# Mutating an antibody Fv against a Flammeovirga four helix bundle protein

Our target is a four helix bundle protein from Flammeovirga: MEEVVETFWKNELKKDFPEHEKTLNHLFETLDHILDLARDYYLCKHQIRILERREKEELCNQYQETLDELHNELSYFIKKYSNQINYKSK

Our starting binder, numbered sequentially along VH and along VL, is: VH: EVKLVESGGGLVQPGGSLRLSCATSGFTFSDYAMAWVRQPPGKALEWLAFIGSKNLLFTTDYSASVKGRFTISRDNSQSILYLQMNTLRAEDSATYYCARVVERSFYLDYWGQGTLVTVSA VL: QVLMTQTPLSLPVSLGDQASISCRSSQSLVNALGINLLEWYLQKPGQSPKLLIYKASNRYSGVPDRFSGSGSGTDFTLKISRVEAEDLGVYYCFQGYYLEGTFGGGTKLEIK

Predicted structure:
Amino acid sequence: MEEVVETFWKNELKKDFPEHEKTLNHLFETLDHILDLARDYYLCKHQIRILERREKEELCNQYQETLDELHNELSYFIKKYSNQINYKSK
Amino acid sequence: EVKLVESGGGLVQPGGSLRLSCATSGFTFSDYAMAWVRQPPGKALEWLAFIGSKNLLFTTDYSASVKGRFTISRDNSQSILYLQMNTLRAEDSATYYCARVVERSFYLDYWGQGTLVTVSA
Amino acid sequence: QVLMTQTPLSLPVSLGDQASISCRSSQSLVNALGINLLEWYLQKPGQSPKLLIYKASNRYSGVPDRFSGSGSGTDFTLKISRVEAEDLGVYYCFQGYYLEGTFGGGTKLEIK
Repeated sequence: MEEVVETFWKNELKKDFPEHEKTLNHLFETLDHILDLARDYYLCKHQIRILERREKEELCNQYQETLDELHNELSYFIKKYSNQINYKSK
Repeated sequence: EVKLVESGGGLVQPGGSLRLSCATSGFTFSDYAMAWVRQPPGKALEWLAFIGSKNLLFTTDYSASVKGRFTISRDNSQSILYLQMNTLRAEDSATYYCARVVERSFYLDYWGQGTLVTVSA
Repeated sequence: QVLMTQTPLSLPVSLGDQASISCRSSQSLVNALGINLLEWYLQKPGQSPKLLIYKASNRYSGVPDRFSGSGSGTDFTLKISRVEAEDLGVYYCFQGYYLEGTFGGGTKLEIK
């Protein structure tokens, strides 16, 4: 059951980082922290969708700022380990 | 009140070593990434090194100009940032600033006053 | 390595003039969410740098509204609508989006 939910978080994250699937698959296997970030990113996006439907614009904007920060953290790890993967495969 | 205070600058010969410190206060140190930036006299700012927050697992990144010679580190219990500078060259002469990186956003919101490093025979 | 090119290198103005400073990045600074990760800093004579603008157009706390940032992708502009004496100094653009952060070469805003 948790594995099904984790697969869902991983797949939702790949939609926002589509050119980085190989790096993300590697990170999910090697860095537990990335799965925590994927969960938090998905939950934040889910909360934004709820707040948009309820027309709570001010609170929605606060969650959007959190999403931006989570995206920056994910981007950092993707960039840091993309060079490592590409370098090794040469 | 956020405060960053650099120390440890001075005169050193080429090939020598120096350790800079940045004493921090007024915020939860481990929640923030930190950076070192230098400025040679009359020249532009140059980003040198980055160390991540707890959320970034304290990972480090370096500019190509100092990679392999400089080491950024942090003491989270004392709230002190360090820059170990080895194999110093004349072109390393500059004012060295520490800066706080806003945790998840990567911009430099607070800077120290700087400490001067002079590398001269 | 991302190169950041600022123009002009020196910008002489009279007080009250509008000033415009350009920054060009060798690589795109827009992330997948459409956010441009470009910052502007001011270093006044004898002082440490201070943050003015983040995410290309957001004024940092306490920054006067005569400062405005614009641009997207690789081309960015900082405008000062009415230059005051306290605005004099060197302006730097900066990117921290890539692993190696890079500053532009600086633009000195000075009195004619």

Every structure and every effect on binding here is computed rather than measured.

1. We begin with VH T59I in CDR-H2 and VL Y97Q in CDR-L3. The threonine hydrogen-bonds to target Y76 and rests against Y76 and K80; the tyrosine lies on target K79. When you put both mutations into the binder, predicted affinity falls sharply. No reliable pose emerges. Isoleucine cannot make the threonine's hydrogen bond, but either mutation could be responsible. The starting sequence remains our working design.

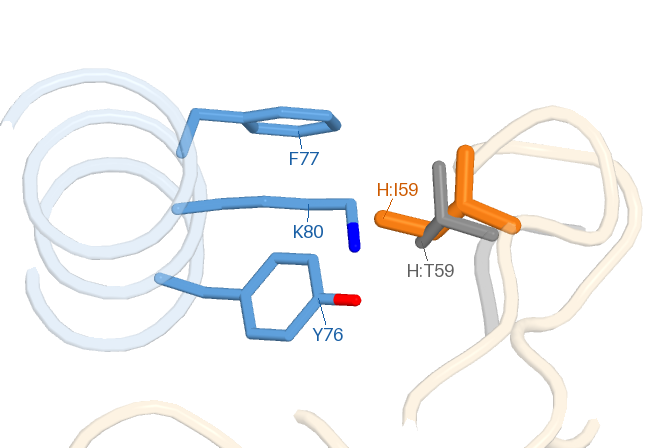
VH T59I, overlaid on the earlier pose near target Y76, F77 and K80, with the old side chain gray, the new one orange and target residues blue. Only one of the repeated predictions is pictured each time, with dashes for its possible hydrogen bonds; a bond that most other predictions lack is treated as absent in the text.

2. Next come VH T59M and VH F106Y. Both original residues touch target Y76, and F106, in CDR-H3, also meets target N72. With this pair, the binder's modelled hold loosens greatly. The complex is too uncertain to give us contacts. Removing one hydroxyl near target Y76 and adding another may upset the local fit.

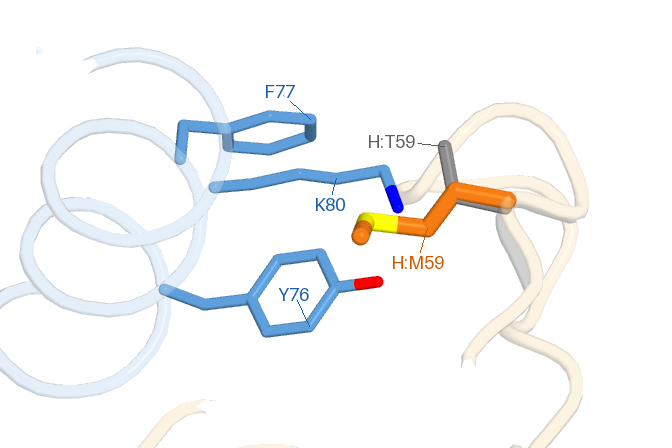
VH T59M, overlaid on the earlier pose beside target Y76, F77 and K80.

3. This candidate combines VH F106L, removing the ring against target N72 and Y76, with VL L33F in CDR-L1, where leucine touches target D68 and H71. The pair is expected to lower affinity. VH L106 only grazes target N72, while VL F33 keeps target H71 and trades D68 for Y41. The new light-chain contact probably fails to repay the lost packing.

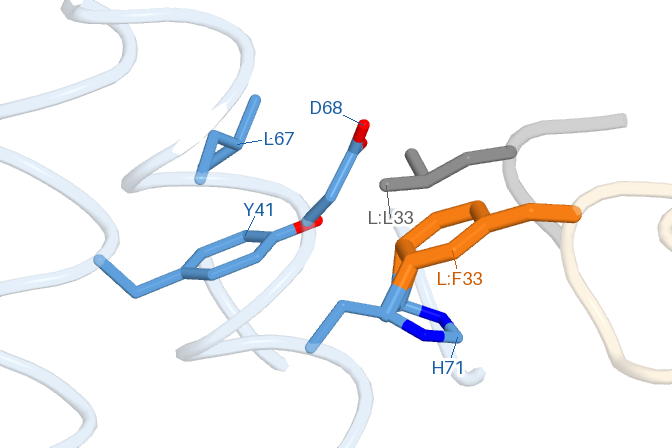
VL L33F among target Y41, L67, D68 and H71.

4. In CDR-L3 we try VL Y98F and L99R. Y98 has no steady partner, whereas L99 nestles against target Y76, K79 and K80. The computed verdict is a large loss. There is no dependable pose to inspect, but a positive arginine beside the target's lysines is a plausible cause, although we cannot separate it from Y98F.

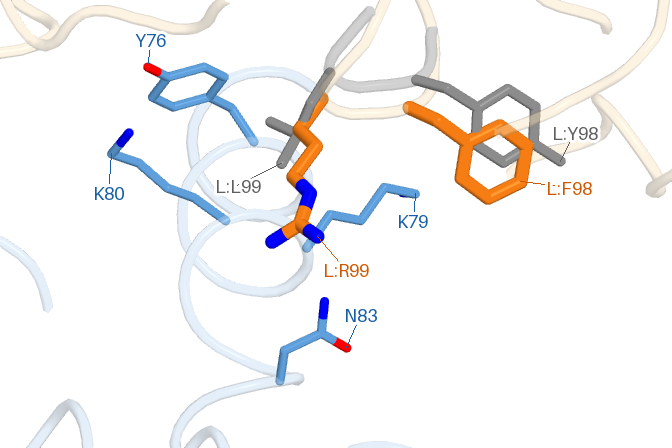
VL L99R and Y98F with target Y76, K79, K80 and N83.

5. Now VH T59V accompanies VH F106L, changing the residues that meet target Y76 and K80, and N72 and Y76, respectively. When you put these into the binder, predicted affinity drops steeply, and the pose is unresolved. Valine has nearly threonine's shape without its hydroxyl, hinting that polarity matters here, though the missing phenyl ring may also contribute.

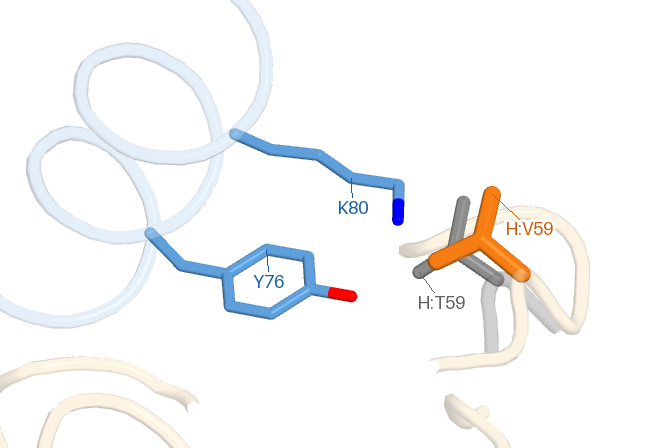
VH T59V, overlaid on the earlier pose beside target Y76 and K80.

6. Take VH T59E with VH E103I. T59 hydrogen-bonds to target Y76 and touches K80, while E103, in CDR-H3, has no lasting contact. With these mutations, the modelled hold tightens, and both enter the working design. VH E59 lies against target Y76 and K80; VH I103 touches target E69 and makes a backbone hydrogen bond to N72. Elsewhere VH R104 reaches target E65, while VH L56, VH F106 and VL L33 slip off target F77, Y76 and D68, respectively. Charge may explain the gain: one acid arrives beside a lysine and another leaves an acidic neighbourhood. Neither mutation can claim the credit alone.

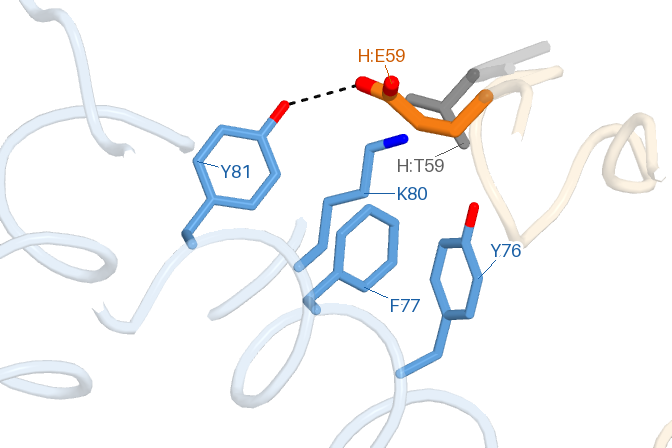
VH T59E beside target Y76, F77, K80 and Y81.

7. Here we make VH E59F and, in CDR-L1, VL A32H. The glutamate sits against target Y76 and K80, and the alanine brushes target D16 and H71. Together they are expected to lower affinity greatly. No trustworthy pose results. Phenylalanine gives up the charge complementary to target K80, and histidine may crowd the loop; either could matter.

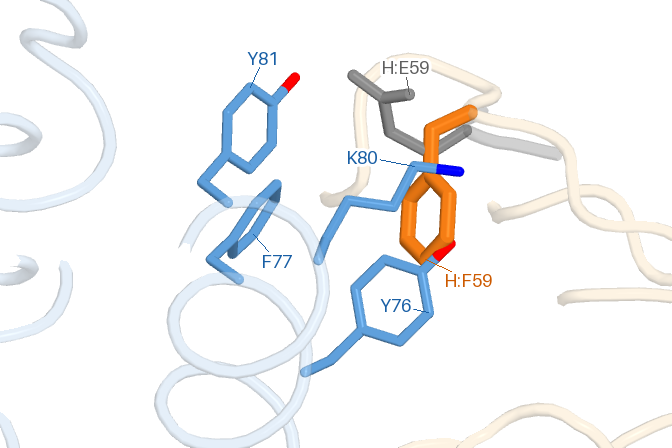
VH E59F, overlaid on the earlier pose near target Y76, F77, K80 and Y81.

8. Consider VH I103L with VL L37F in CDR-L1. The isoleucine touches target E69 and makes a backbone hydrogen bond to N72, a residue the light-chain leucine scarcely reaches. The predicted verdict is roughly neutral, so the working design stands. VH L103 preserves the isoleucine's contacts, as suits a close isomer. VL F37 settles against target N72, apparently to little benefit.

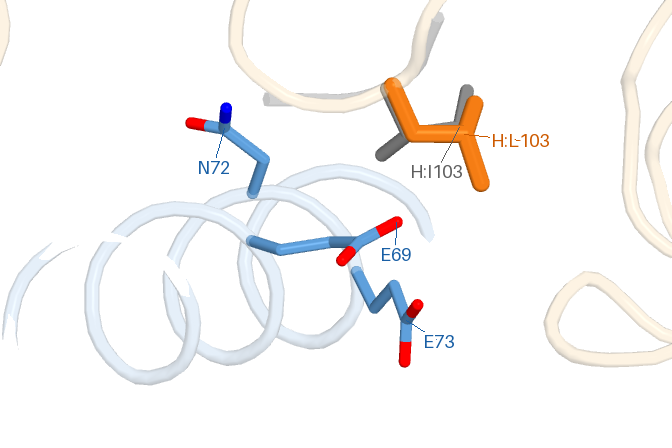
VH I103L with target E69, N72 and E73.

9. VH R104S comes alone. This CDR-H3 arginine lies along target E65 and E69, with a backbone hydrogen bond to N72. When you put serine there, predicted affinity rises, and we carry it forward. Serine keeps those contacts, hydrogen-bonds to target E65 and also touches D68. You might expect arginine to suit so many acids, but a small hydroxyl-bearing side chain seems to fit this helix more closely.

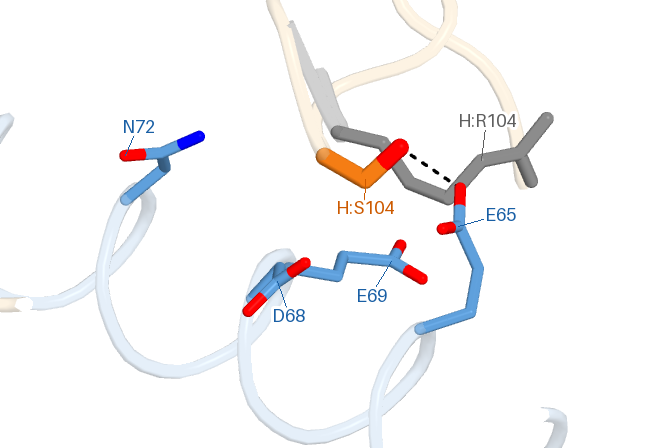
VH R104S against target E65, D68, E69 and N72.

10. We follow with VH S104N and VL L33Y. The serine sits among target E65, D68 and E69, and the leucine touches target H71. With both changed, the computed hold loosens. VH N104 hydrogen-bonds to target E65 and N72 but lacks serine's packing. VL Y33 hydrogen-bonds to target Y41 and H71, yet VL N31, I35 and K55 lose contacts with target H71, D68 and E65, respectively. Larger side chains may be gaining hydrogen bonds at their neighbours' expense.

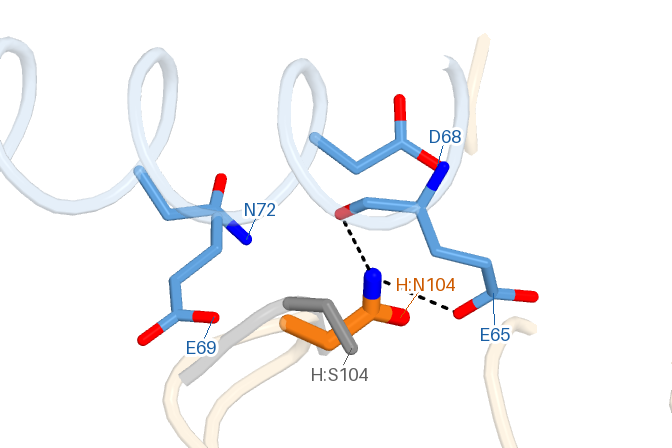
VH S104N against target E65, D68, E69 and N72.

11. VL N31D changes a CDR-L1 asparagine that rests on target H71. This mutation is expected to lower affinity. Aspartate still touches that histidine, but VL I35 loses target D68. Since the shape hardly changes, the likely problem is negative charge near an already acidic surface, perhaps along with the loss of a hydrogen-bond donor.

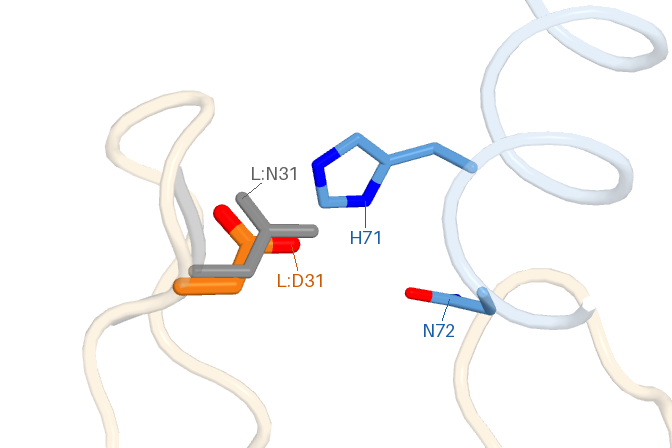
VL N31D beside target H71 and N72.

12. This candidate pairs VH L56I in CDR-H2 with VL L99Y. The first leucine meets target E73 and Y76, the second target Y76, K79 and K80. The modelled verdict is a heavy loss. VH I56 adds target F77, but VL Y99 retains only target K79, and VH E59 stops packing against target K80. Tyrosine may be too bulky for the leucine's niche, though isoleucine's different branching could also cost something.

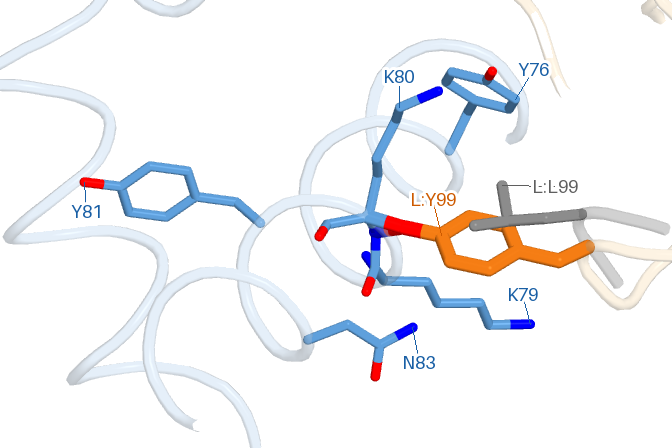
VL L99Y with target Y76, K79, K80, Y81 and N83.

13. Now we try VH I103L by itself, at the residue that touches target E69 and makes a backbone hydrogen bond to N72. When you put it into the binder, predicted affinity holds about level, and we keep isoleucine. Leucine preserves those contacts and adds target E73, while VH E59 loses its packing on target K80. Either aliphatic side chain seems to serve.

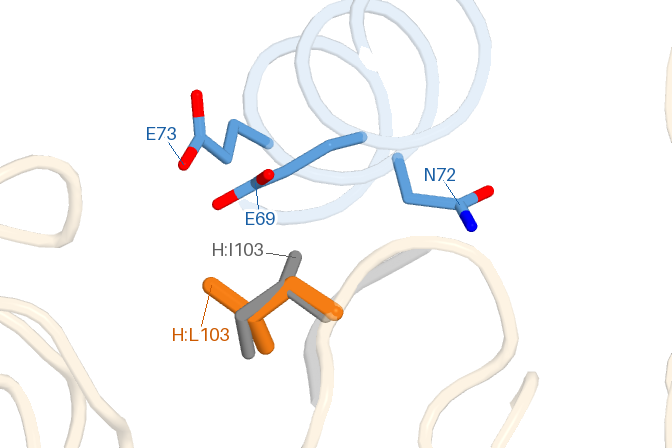
VH I103L beside target E69, N72 and E73.

14. VH L56F puts a ring where leucine contacts target E73 and Y76. With it, the modelled hold loosens greatly. Phenylalanine reaches the same partners, but packing is lost between VH E59 and target K80, and between VH S104 and target D68 and E69. The ring may shift how the antibody sits, with effects reaching CDR-H3.

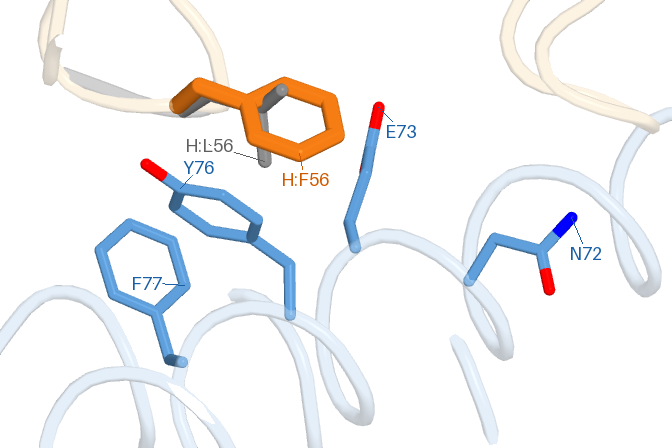
VH L56F among target N72, E73, Y76 and F77.

15. VH I103Q places a polar amide where isoleucine leans on target E69. The mutation is expected to reduce affinity. Glutamine keeps the backbone bond to target N72 and hydrogen-bonds to E73, but leaves E69; VH E59 also loses its packing on target K80. Leucine tolerated that last change, so the missing aliphatic contact is the likelier explanation.

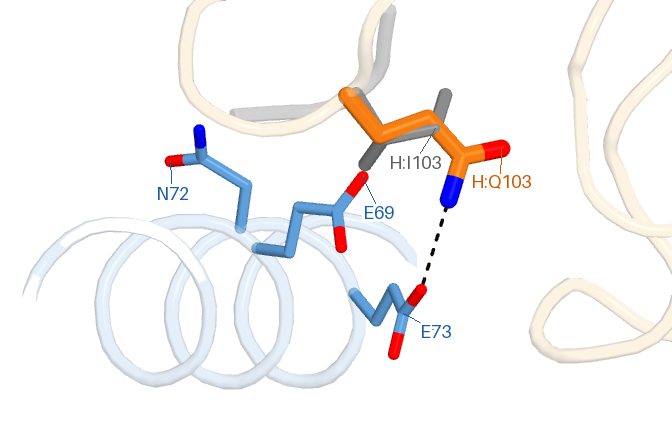
VH I103Q with target E69, N72 and E73.

16. VH E59T and S104R restore two starting residues. In the working design, the glutamate touches target Y76 and forms a salt bridge with K80, while the serine contacts target E65, D68, E69 and N72. The computed verdict is a loss. Threonine recovers its hydrogen bond to target Y76 but has no salt bridge; arginine gives up the hydrogen bond to target E65 and the D68 contact. This agrees with candidate 9, but leaves the share of VH position 59 unsettled.

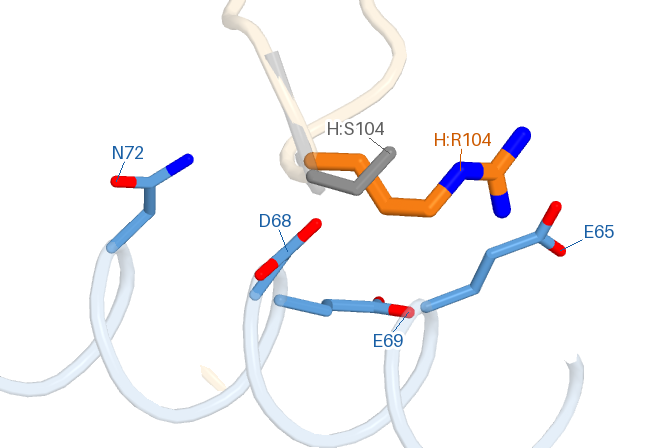
VH S104R against target E65, D68, E69 and N72.

17. VL L33D and L37K bring charges into CDR-L1, replacing leucines that touch target H71 and skim N72, respectively. When you put them in, predicted affinity falls. Each new side chain hydrogen-bonds to its predecessor's partner, and VH I103 gains target E73. However, VL N31 and I35 come away from target H71 and D68, and VL K55 loses its salt bridge to target E65. The new bonds apparently do not repay that disruption.

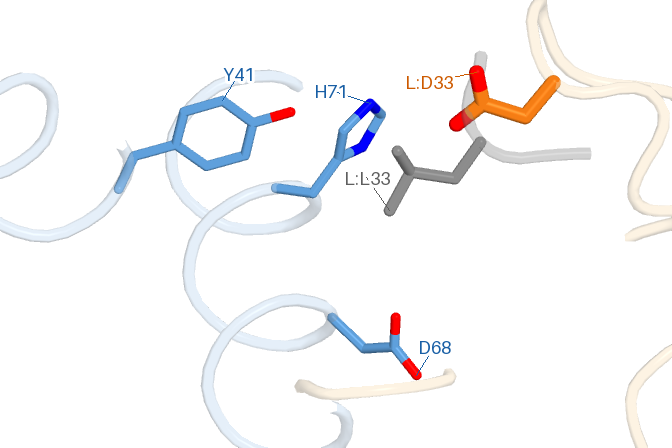
VL L33D near target Y41, D68 and H71.

18. Staying in CDR-L1, we make VL A32G and I35N. The alanine lightly touches target D16 and H71, and the isoleucine lies against target D68. With this pair, the predicted hold tightens, and we keep both. VL N35 hydrogen-bonds to target D68, and VL G32 just brushes target H71. VL N31 gains a hydrogen bond to target N72, and VL L33 regains target D68. An amide plausibly suits the aspartate, and glycine may let the loop settle, but their contributions are not separated.

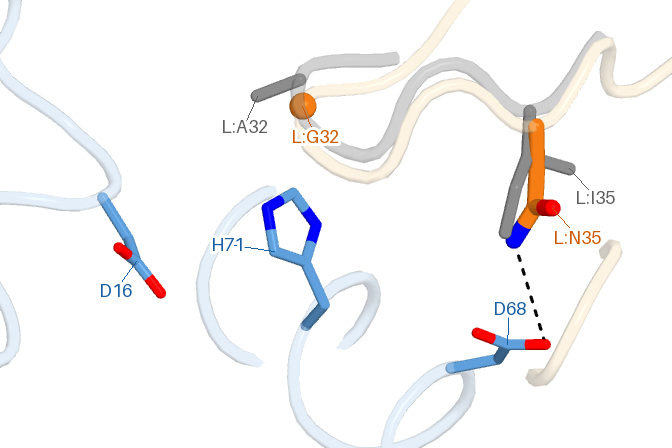
VL I35N and A32G with target D16, D68 and H71.

The best design therefore carries VH T59E, E103I and R104S with VL A32G and I35N. It is predicted to bind far better than the start, through a confidently modelled interface. Its sequence is: VH: EVKLVESGGGLVQPGGSLRLSCATSGFTFSDYAMAWVRQPPGKALEWLAFIGSKNLLFETDYSASVKGRFTISRDNSQSILYLQMNTLRAEDSATYYCARVVISSFYLDYWGQGTLVTVSA VL: QVLMTQTPLSLPVSLGDQASISCRSSQSLVNGLGNNLLEWYLQKPGQSPKLLIYKASNRYSGVPDRFSGSGSGTDFTLKISRVEAEDLGVYYCFQGYYLEGTFGGGTKLEIK

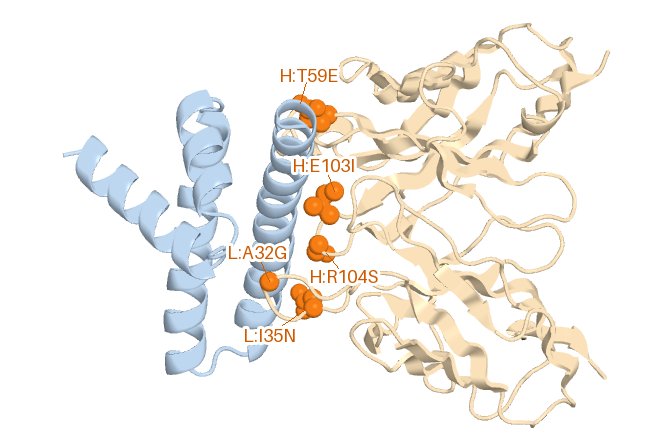
The whole final complex, with the target pale blue, the binder pale orange and side chains that differ from the start as orange spheres.

So what does this target want? Around target Y76, F77, K79 and K80, the predictions favor closely fitted hydrophobic packing bordered by acids. VH F50, L56 and L57 and VL L99 supply the packing, while VH E59 and D61 pair with target K80. Keep leucine at VH 56 and VL 99, and a polar residue at VH 59. Every candidate with a hydrophobic replacement at VH 59 fares far worse, although each carries a second mutation.

Along target E65, D68, E69, H71 and N72, the predictions favor compact hydrogen-bond donors beside aliphatic side chains. That means isoleucine or leucine at VH 103 and serine at VH 104, both making backbone hydrogen bonds to target N72, with VH F106 alongside. In VL it means asparagine at 31, leucine at 33, glycine at 32 together with asparagine at 35, and K55 to pair with the target's acids.

The predictions argue against acids at VL 31 or, less certainly, VL 33, against aromatic bulk at VH 56, and against buying a new hydrogen bond at the cost of the packing around it.